# Designing a two-helix minibinder against a DUF2147 domain

## The site and the starting interface

The target was a DUF2147 domain-containing protein from Flavobacteriales, and the sequence used may be one domain of it. The chemical problem was a mixed surface: a loop rich in aromatic side chains, a strand surface with both greasy and polar residues, and several positive charges close by. A binder had to cover the greasy parts with well-fitting nonpolar side chains and still offer partners to the charges. All structures were computed models, and whether an edit helped, hurt or changed nothing was also judged by computation, not by experiment.

Target sequence: MKPLTKHAKKSFILLTLILTVLGTGQIQAQGFSPKDLDGNWTRNDGMMISISGTGTFEEGGNALVMSVGQSGWPASTAHYAFKYREIKYVQGNTWKGINYRHRTETNARVKDGEAIFVMSNDKKSFKASGYTYIKN

Starting binder sequence: DPNSPEAKALRKRLKKLKAIQKVLIKMFLALHNSPDAGSDEVQDLRAIVVAQMPIVYDMIEETKRQLAQ

Predicted starting complex, target first:
Amino acid sequence: MKPLTKHAKKSFILLTLILTVLGTGQIQAQGFSPKDLDGNWTRNDGMMISISGTGTFEEGGNALVMSVGQSGWPASTAHYAFKYREIKYVQGNTWKGINYRHRTETNARVKDGEAIFVMSNDKKSFKASGYTYIKN
Amino acid sequence: DPNSPEAKALRKRLKKLKAIQKVLIKMFLALHNSPDAGSDEVQDLRAIVVAQMPIVYDMIEETKRQLAQ
Repeated sequence: MKPLTKHAKKSFILLTLILTVLGTGQIQAQGFSPKDLDGNWTRNDGMMISISGTGTFEEGGNALVMSVGQSGWPASTAHYAFKYREIKYVQGNTWKGINYRHRTETNARVKDGEAIFVMSNDKKSFKASGYTYIKN
Repeated sequence: DPNSPEAKALRKRLKKLKAIQKVLIKMFLALHNSPDAGSDEVQDLRAIVVAQMPIVYDMIEETKRQLAQ
């Protein structure tokens, strides 16, 4: 038996095991799952949102406005309008979604670019669209 | 023309959509405020309700836009 062939089999088996562990231990080994962003959150100006469907909805999760606080959004948007939509898990502690802002001139919510959601290690806060959200 | 058949149909559609939305909001709030709100069963039911809300929201906003034309 050639010494190279024997070592090649051992290296291939070890590499396969490493790739299997890496594949199964991907970003989830960091303690985050797609549904971790789901929940109720309040940002510094008092806007409260309820995030649902991250990691389960085909179209991505949604952030329903629960209370407008001092955000400048009309009170009528509470329980009606969405601050973020199409929220999808990326990797690690990060999600992406579509940001909306309220346009007073048309009394309408308009797309305002992409939001990147970065969750804290303890899962009690995240940052997005220039705000810090604290878990309720 | 605010009296056209098209405008009247759009207002009727808007009224129906807002009625559906009102029911969805009531269901969401009942589940959100439930003593069992943290249970998997209530969370699953709430997620189903919330999944319908953006669909109805988009229909309402589109109907409003068509009425404004």

The binder was a 69-residue minibinder that met the target with two helices. On the target, the loop ran through His79, Tyr80, Ala81 and Phe82, with Arg85 and Arg109 beside it. The strands offered Leu64 and Met66 as greasy ground and Ser50, Ser52 and Asn62 as polar ground, while Phe57 stood on a separate loop.

In the starting model, helix 1 of the binder placed Gln21 on target Tyr80, Ile25 and Leu29 on His79, Phe28 on Leu64 and Met66, and His32 on Met66. Helix 2 set Ala47 and Ala51 against Phe57, Val50 against Ser52, Met53 against Leu64 and Pro54 against Phe82. Further along, binder Tyr57 lay on Tyr80, Ala81 and Phe82 and hydrogen-bonded to Arg109. Binder Asp58 formed a salt bridge with Arg85, and Glu61 formed one with Arg109 as well as a hydrogen bond to Tyr80.

## The outer face of the binder and the Arg109 corner

The first design combined two edits, leucine 10 to lysine on helix 1 and alanine 37 to serine in the loop between the helices. Together they were predicted to be helpful, and both were carried forward. Neither position touched the target before or after. Elsewhere, binder Pro54 gained contact with Asn62 and Ala47 lost Phe57, small changes that don't explain the gain. A possible reason is that polar side chains suit positions facing water better than greasy ones do, but the two edits were never separated.

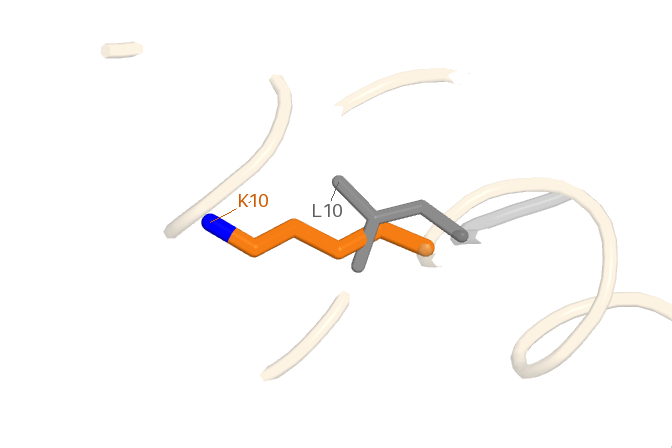
Close-up of leucine 10 to lysine, with the old side chain in gray and the new one in orange; target residues would be blue, but none is close enough to be drawn. Throughout, dashed lines are the polar contacts of just the one model drawn; a bond that most other predictions lack is treated as absent in the text.

The next design changed tyrosine 57 to glutamine, on helix 2. This was predicted to be strongly harmful, and the parent sequence stayed as it was. In the parent, the tyrosine ring covered target Tyr80, Ala81 and Phe82. With glutamine, the modelling no longer gave a pose that could be trusted, so there were no new contacts to read. The likely reason is that glutamine is polar and has no ring to lay over this aromatic loop.

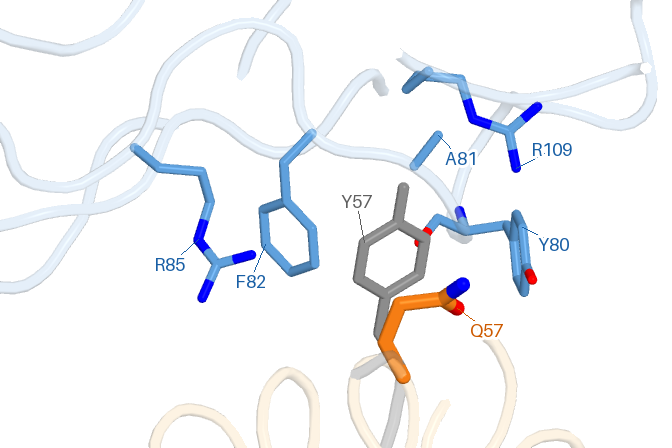
Close-up of tyrosine 57 to glutamine, laid onto the earlier design's pose, with target Tyr80, Ala81, Phe82, Arg85 and Arg109.

## The middle of helix 1, facing His79 and the strands

Two edits on helix 1 came next: arginine 13 to lysine and leucine 29 to glutamine. The modelled interface improved, and the pair joined the parent sequence. Residue 13 had no contact with the target in either form. Residue 29 rested on target His79 both as leucine and as glutamine, a polar side chain that may suit a polar ring at least as well. The binder also shifted on the target. Ile25 reached Tyr80 and Phe28 reached Ser50 and His79, while Val50 gave up Phe57 and Tyr57 gave up Tyr80 and Ala81. The credit can't be divided between the two edits.

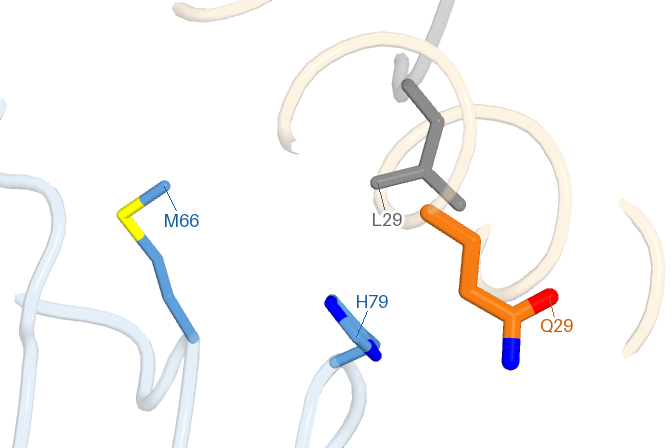
Close-up of leucine 29 to glutamine, with target Met66 and His79.

Phenylalanine 28 to tyrosine, also on helix 1, was then tried. The edit was predicted to be strongly harmful and was dropped. In the parent, Phe28 sat among target Ser50, Leu64, Met66 and His79. The tyrosine version gave no reliable pose. Tyrosine keeps the aromatic ring and adds only a hydroxyl, so the probable cost was a polar group placed against the greasy side chains of Leu64 and Met66.

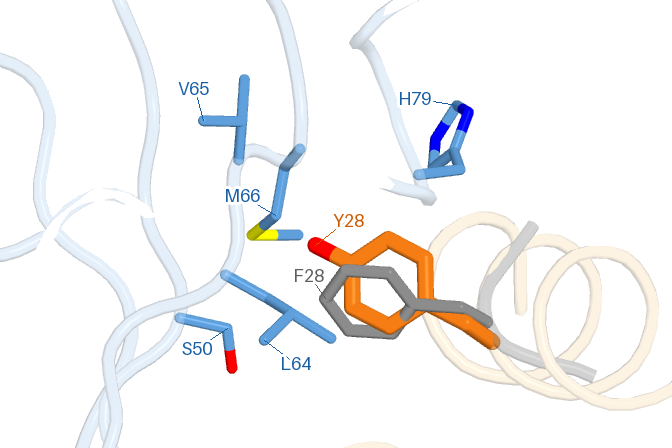
Close-up of phenylalanine 28 to tyrosine, laid onto the earlier design's pose, with target Ser50, Leu64, Val65, Met66 and His79.

## Helix 2 across the strands and Phe82

The following design paired arginine 46 to proline with aspartate 58 to glutamate, both on helix 2. It was predicted to be strongly harmful, so neither edit was kept. Arg46 had only grazed target Asn40, Ser50 and Ser52, whereas Asp58 held a salt bridge with Arg85. After the edits no dependable pose remained. Proline fits poorly within a helix, which offers a plausible cause, but the lengthening of the acid at 58 was never tested alone and may have contributed.

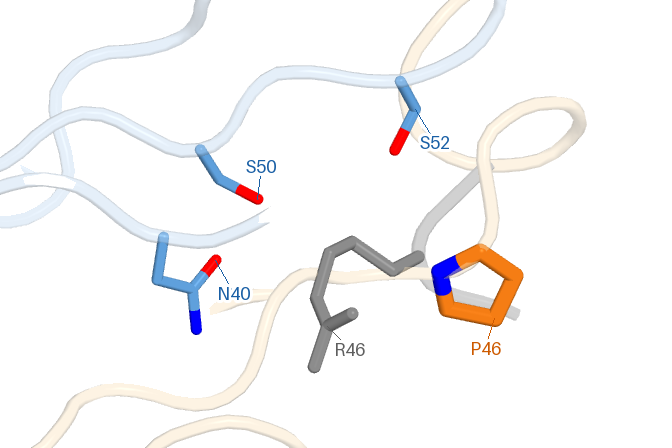
Close-up of arginine 46 to proline, laid onto the earlier design's pose, with target Asn40, Ser50 and Ser52.

Proline 54 to alanine, further along the same helix, was tested by itself. It was predicted to be helpful and became part of the parent sequence. The proline had touched target Asn62, Leu64, Phe82 and Arg85; the smaller alanine kept only Phe82. The pose shifted, and binder Asp44 formed a salt bridge with Lys35 while Gln29 formed a hydrogen bond to Tyr80. Phe28 moved from His79 to Tyr80, and both Gln21 and Gln29 gave up earlier packing. One reading is that alanine, which favors helices, let helix 2 settle better, at the price of some local contact.

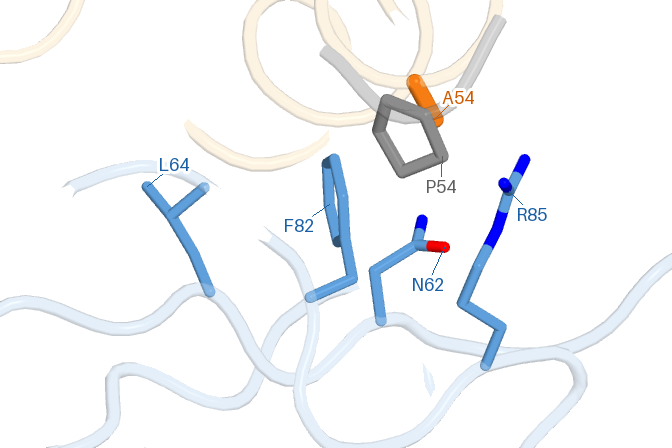
Close-up of proline 54 to alanine, with target Asn62, Leu64, Phe82 and Arg85.

## Away from the contact surface, then back to Tyr57

Lysine 12 to alanine on helix 1 was combined with serine 34 to asparagine in the loop. The pair was predicted to be harmless, with no real change either way, and the parent sequence was left alone. Neither residue met the target in either version. That fits the flat result, since nothing at the interface depended on these side chains.

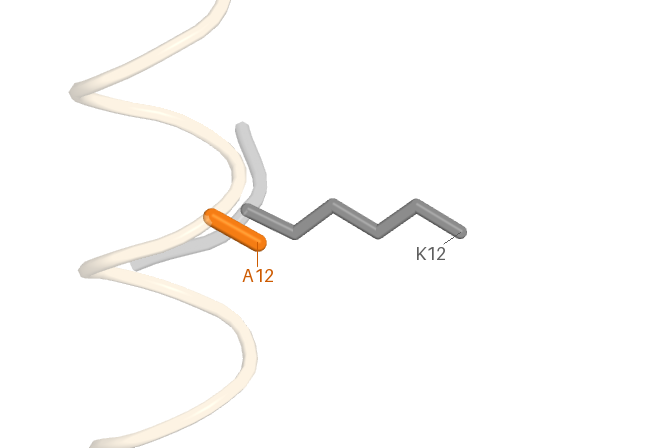
Close-up of lysine 12 to alanine, with no target residue close enough to be drawn.

Tyrosine 57 to glutamine was then repeated on the updated parent sequence. This time the edit was predicted to be harmless, and without a gain it was not adopted. The tyrosine now lay on target Ala81 and Phe82 but not on Tyr80, and the glutamine only brushed Phe82. Nearby, binder Gln29 packed against Tyr80, and Met53 moved from Tyr80 to Phe82. With less of the loop under the tyrosine to begin with, there was probably less to lose, and the neighboring contacts may have made up some of it.

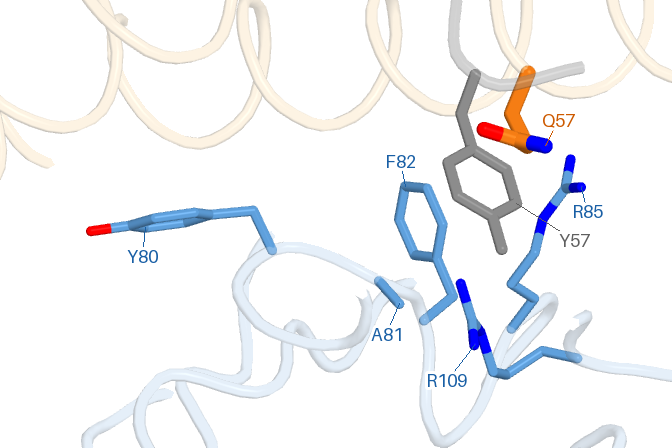
Close-up of tyrosine 57 to glutamine in the updated parent, with target Tyr80, Ala81, Phe82, Arg85 and Arg109.

## Helix 1 against Leu64, Met66 and Tyr80

Phenylalanine 28 to methionine put a flexible nonpolar chain where the ring had been. The modelled interface deteriorated badly, and the phenylalanine stayed. Phe28 had packed against target Leu64, Met66 and Tyr80; methionine held on to Leu64 and Tyr80 but lost Met66. Ala47 also came away from Ser52, Val50 from Phe82, and Gln29 exchanged its hydrogen bond to Tyr80 for packing. Methionine is greasy but not aromatic, so the result suggests that this spot called for the ring as well as for nonpolar character.

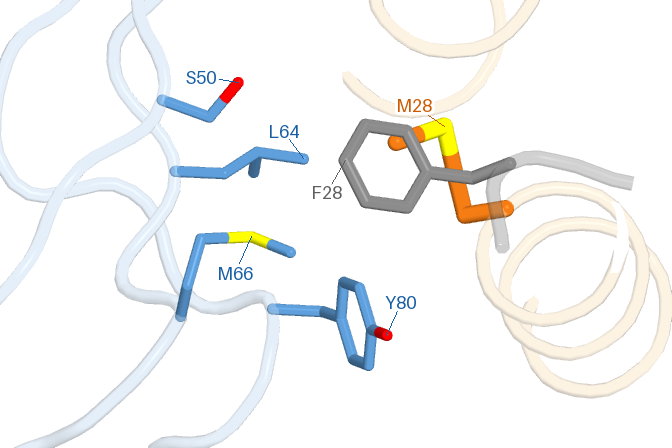
Close-up of phenylalanine 28 to methionine, with target Ser50, Leu64, Met66 and Tyr80.

Histidine 32 to leucine changed a residue one helical turn further along. The edit was predicted to be helpful and was carried forward. The histidine had packed on target Met66, while the leucine touched Met66 and Asn40 only lightly, and Val50 lost Asn62. Leucine's nonpolar character does suit a methionine neighbor, but the contacts became looser, not tighter, so they don't account for the improvement.

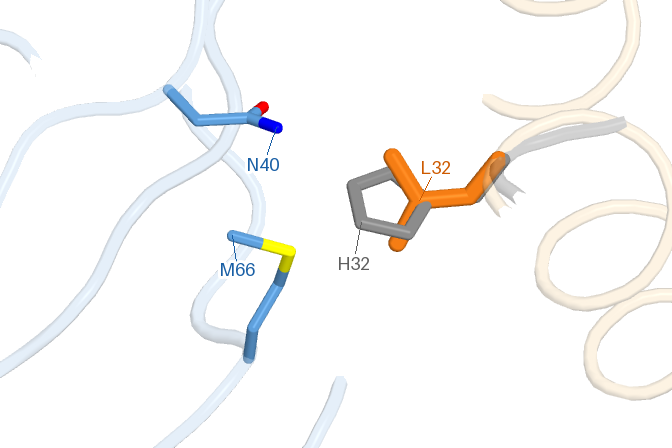
Close-up of histidine 32 to leucine, with the old binder laid onto the new pose and target Asn40 and Met66 drawn.

## The Phe57 contact and the aromatic loop

Next came lysine 16 to leucine on helix 1 with alanine 51 to methionine on helix 2. The combination was predicted to be strongly harmful, and the parent sequence did not change. Residue 16 met nothing on the target in either form. Residue 51 had packed on target Phe57 as alanine; as methionine it kept Phe57 and added Glu59. Even so, the pose shifted, Phe28 lost Ser50, Met53 lost Tyr80 and Tyr57 lost Ala81. A bulkier side chain at 51 may have forced the helix away from its earlier fit, though the edit at 16 can't be ruled out as a cause.

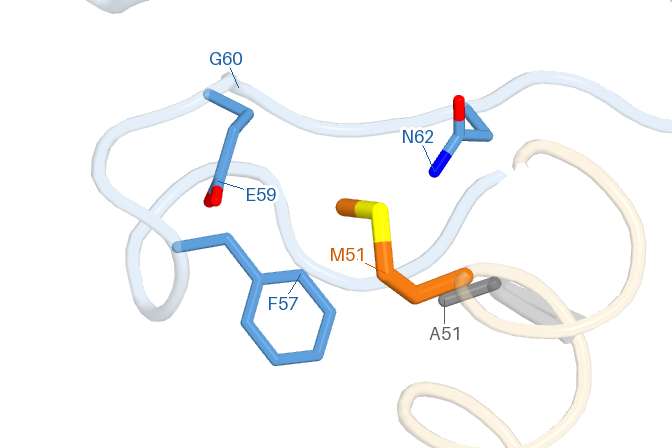
Close-up of alanine 51 to methionine, with target Phe57, Glu59, Gly60 and Asn62.

The edit of tyrosine 57 to glutamine was made once more, now with leucine at position 32. It was predicted to be harmful, clearly but not drastically, and was rejected. In this parent the tyrosine packed on target Ala81 and Phe82 and hydrogen-bonded to Arg109. The glutamine kept only a light touch on Phe82. Phe28 also lost Ser50, while Val50 gained Asn62. The loss of both the ring's cover and the link to Arg109 probably explains why the edit now carried a cost.

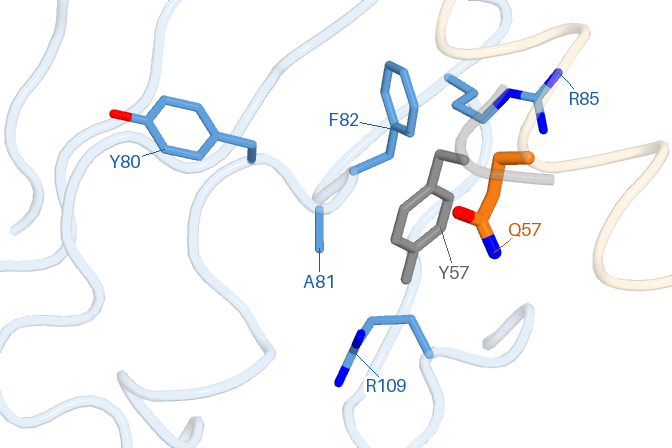
Close-up of tyrosine 57 to glutamine with leucine at 32, showing target Tyr80, Ala81, Phe82, Arg85 and Arg109.

Isoleucine 25 to leucine, on helix 1, altered only where the side chain branches. The modelled interface improved, and the leucine was kept. Contact at this position passed from target Tyr80 to His79. As the pose shifted, Gln21, Tyr57 and Ile60 of the binder all packed on Tyr80. In exchange, Phe28 lost Ser50 and Tyr80, and Gln29 lost its hydrogen bond to Tyr80. The different branching may have let the helix sit so that other side chains could share Tyr80.

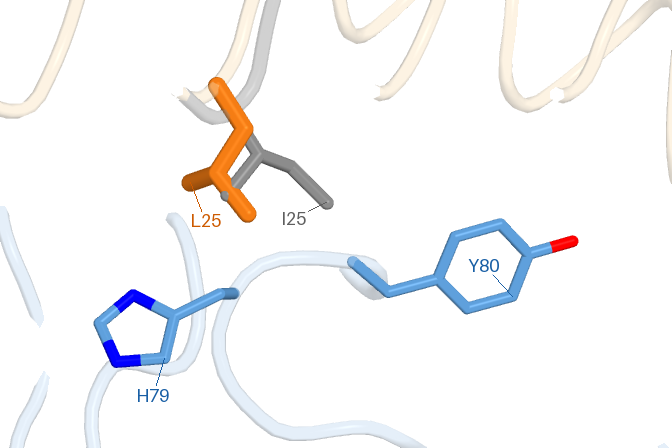
Close-up of isoleucine 25 to leucine, with target His79 and Tyr80.

Two edits on helix 2 followed: alanine 51 to glutamate and tyrosine 57 to tryptophan. Together they were predicted to be strongly harmful, and both were discarded. Glu51 still packed on target Phe57 and gained a hydrogen bond to Asn62. Trp57 reached Ala81, Phe82, Arg85, Tyr100 and Arg109, but lost Tyr80 and the hydrogen bond to Arg109 that the tyrosine had made. Binder Glu61 no longer packed on Tyr80, and binder Lys64 came close to Arg109, which carries the same charge. That repulsion may have been part of the cost, but the wider contacts alone would not have foretold so poor a result.

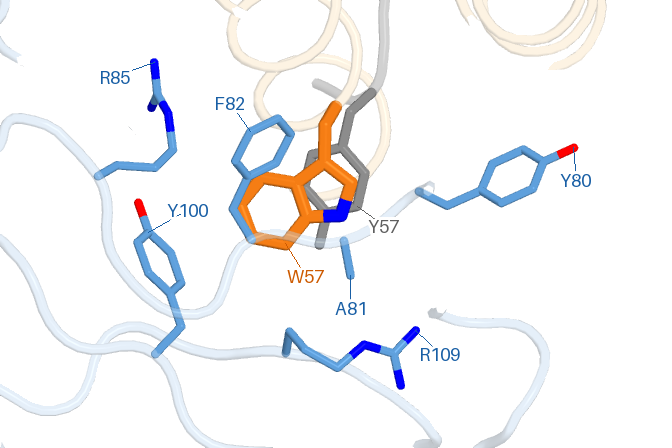
Close-up of tyrosine 57 to tryptophan, with target Tyr80, Ala81, Phe82, Arg85, Tyr100 and Arg109.

## The Lys35 edge, Gln21 and Tyr57

Aspartate 40 to threonine lay near the start of helix 2. It was predicted to be harmless, and the aspartate was retained. Both side chains made only a glancing contact with target Lys35. An acid would normally suit a lysine, but here the contact was probably too loose for its charge to matter.

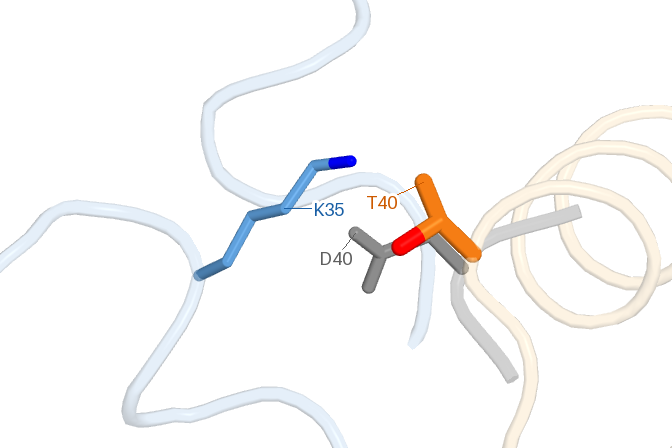
Close-up of aspartate 40 to threonine, with target Lys35.

Glutamine 21 to tryptophan, on helix 1, was joined with valine 50 to isoleucine on helix 2. The modelled interface deteriorated severely, and the parent sequence stood. Gln21 had packed on target Tyr80 while its side chain hydrogen-bonded to the backbone of His79. Trp21 packed on Tyr80 and Phe82 without that hydrogen bond. Ile50 added Ser52 and Asn62 to the valine's contact with Phe82, yet Ala51 lost Phe57 and Ala47 lost Ser52. The two larger side chains may have disturbed the fit between the helices and the target, but which one mattered more is unknown.

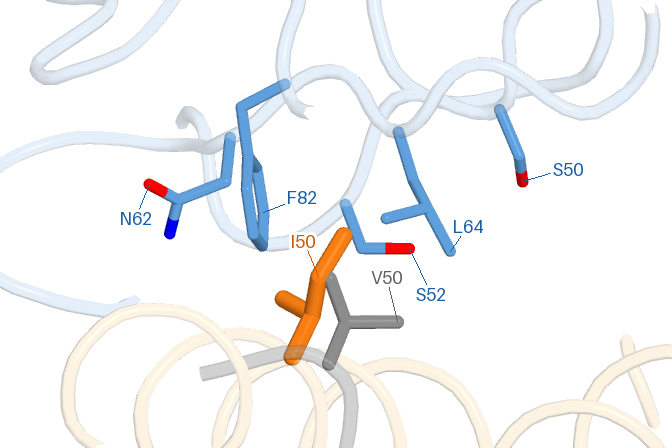
Close-up of valine 50 to isoleucine, with target Ser50, Ser52, Asn62, Leu64 and Phe82.

Tyrosine 57 to aspartate placed a short acid at the center of the aromatic loop. The edit was predicted to be strongly harmful and was not kept. The tyrosine had covered target Tyr80, Ala81 and Phe82 and hydrogen-bonded to Arg109; the aspartate version gave no trustworthy pose. A negative charge could in principle suit Arg109, but a small charged group can't replace the ring's greasy cover.

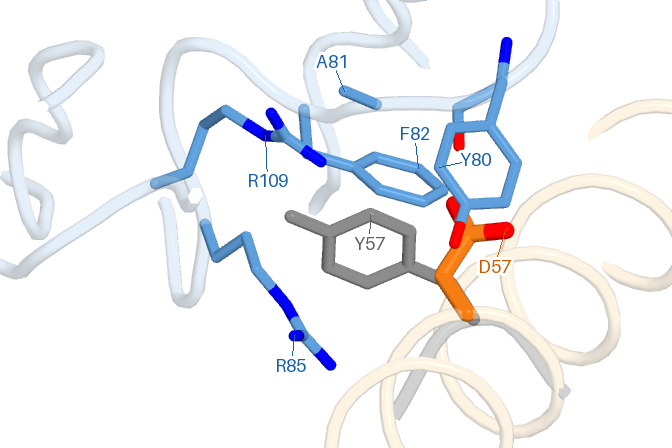
Close-up of tyrosine 57 to aspartate, laid onto the earlier design's pose, with target Tyr80, Ala81, Phe82, Arg85 and Arg109.

Tyrosine 57 to glutamine was also tried on this same parent, which had leucine at 25. It was predicted to be strongly harmful, and the tyrosine remained. The ring was again spread over target Tyr80, Ala81 and Phe82, with the hydrogen bond to Arg109 in place, and with glutamine no confident model emerged. Across the backgrounds tested, the predicted cost of this edit tended to be greater where the tyrosine was more fully engaged.

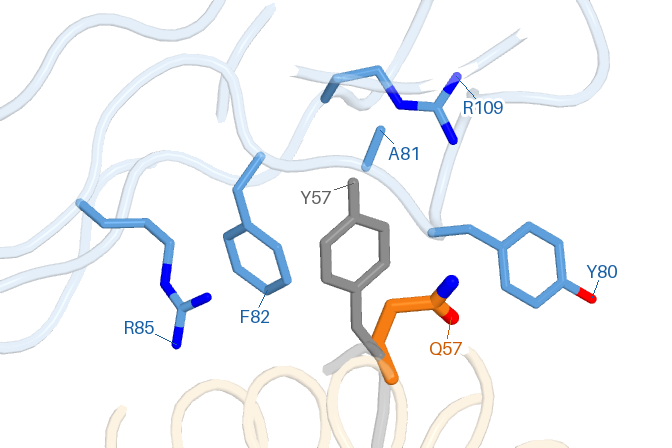
Close-up of tyrosine 57 to glutamine with leucine at 25, showing target Tyr80, Ala81, Phe82, Arg85 and Arg109.

## The resulting design

The series ended there, and the best design was the parent sequence that held leucine at 25. Relative to the start it carried lysine at 10 and 13, leucine at 25 and 32, glutamine at 29, serine at 37 and alanine at 54. It was predicted to be far better than the starting design, with a confidently modelled interface. Whether it binds in reality is unknown.

Best binder sequence: DPNSPEAKAKRKKLKKLKAIQKVLLKMFQALLNSPDSGSDEVQDLRAIVVAQMAIVYDMIEETKRQLAQ

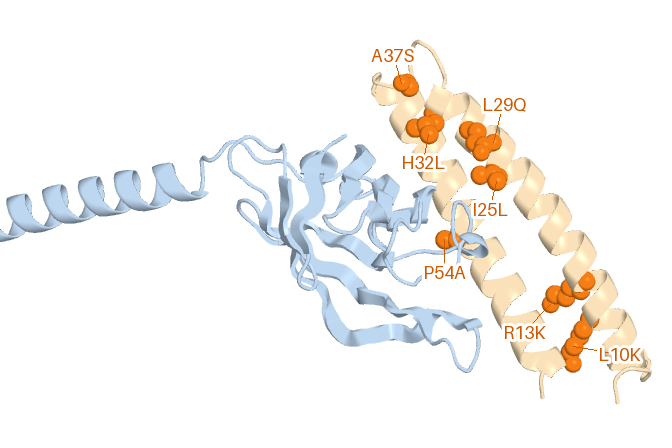
The whole final complex, with the target in pale blue, the binder in pale orange and the side chains that differ from the start shown as orange spheres.

## What this target wanted from a binder

The predictions favored an aromatic, nonpolar side chain at binder position 28, set against Leu64 and Met66. Neither a ring with a hydroxyl nor a greasy chain without a ring was an adequate substitute. At position 57 they favored tyrosine, which covered Tyr80, Ala81 and Phe82 and could also reach Arg109. Glutamine there ranged from harmless to strongly harmful depending on the background, and aspartate was strongly harmful. Tryptophan fared badly too, but only alongside an edit at 51.

Around these two anchors, fit mattered more than bulk. Leucine was favored over isoleucine at 25 and over histidine at 32, although the contacts at 32 don't show why. Small alanine at 51 was the safer choice beside Phe57, and glutamine at 21 beside Tyr80 and His79, with the caution that larger replacements at both were tested only in combination. Glutamine at 29 arrived with a second edit, so its own share of that gain is uncertain.

Within helix 2, alanine was favored over proline at 54, and introducing proline at 46 is best avoided, though that edit was tested only together with one at 58. The acids at 44, 58 and 61 faced Lys35, Arg85 and Arg109 in the final model, a sensible match of charge. Of these, only 58 was varied, and never alone, so keeping them is a reasonable default and not a tested rule. The looser acid at 40 could be replaced without predicted harm. On the surface away from the target, polar residues at 10 and 37 accompanied a gain, while the edits at 12 and 34 made no clear difference.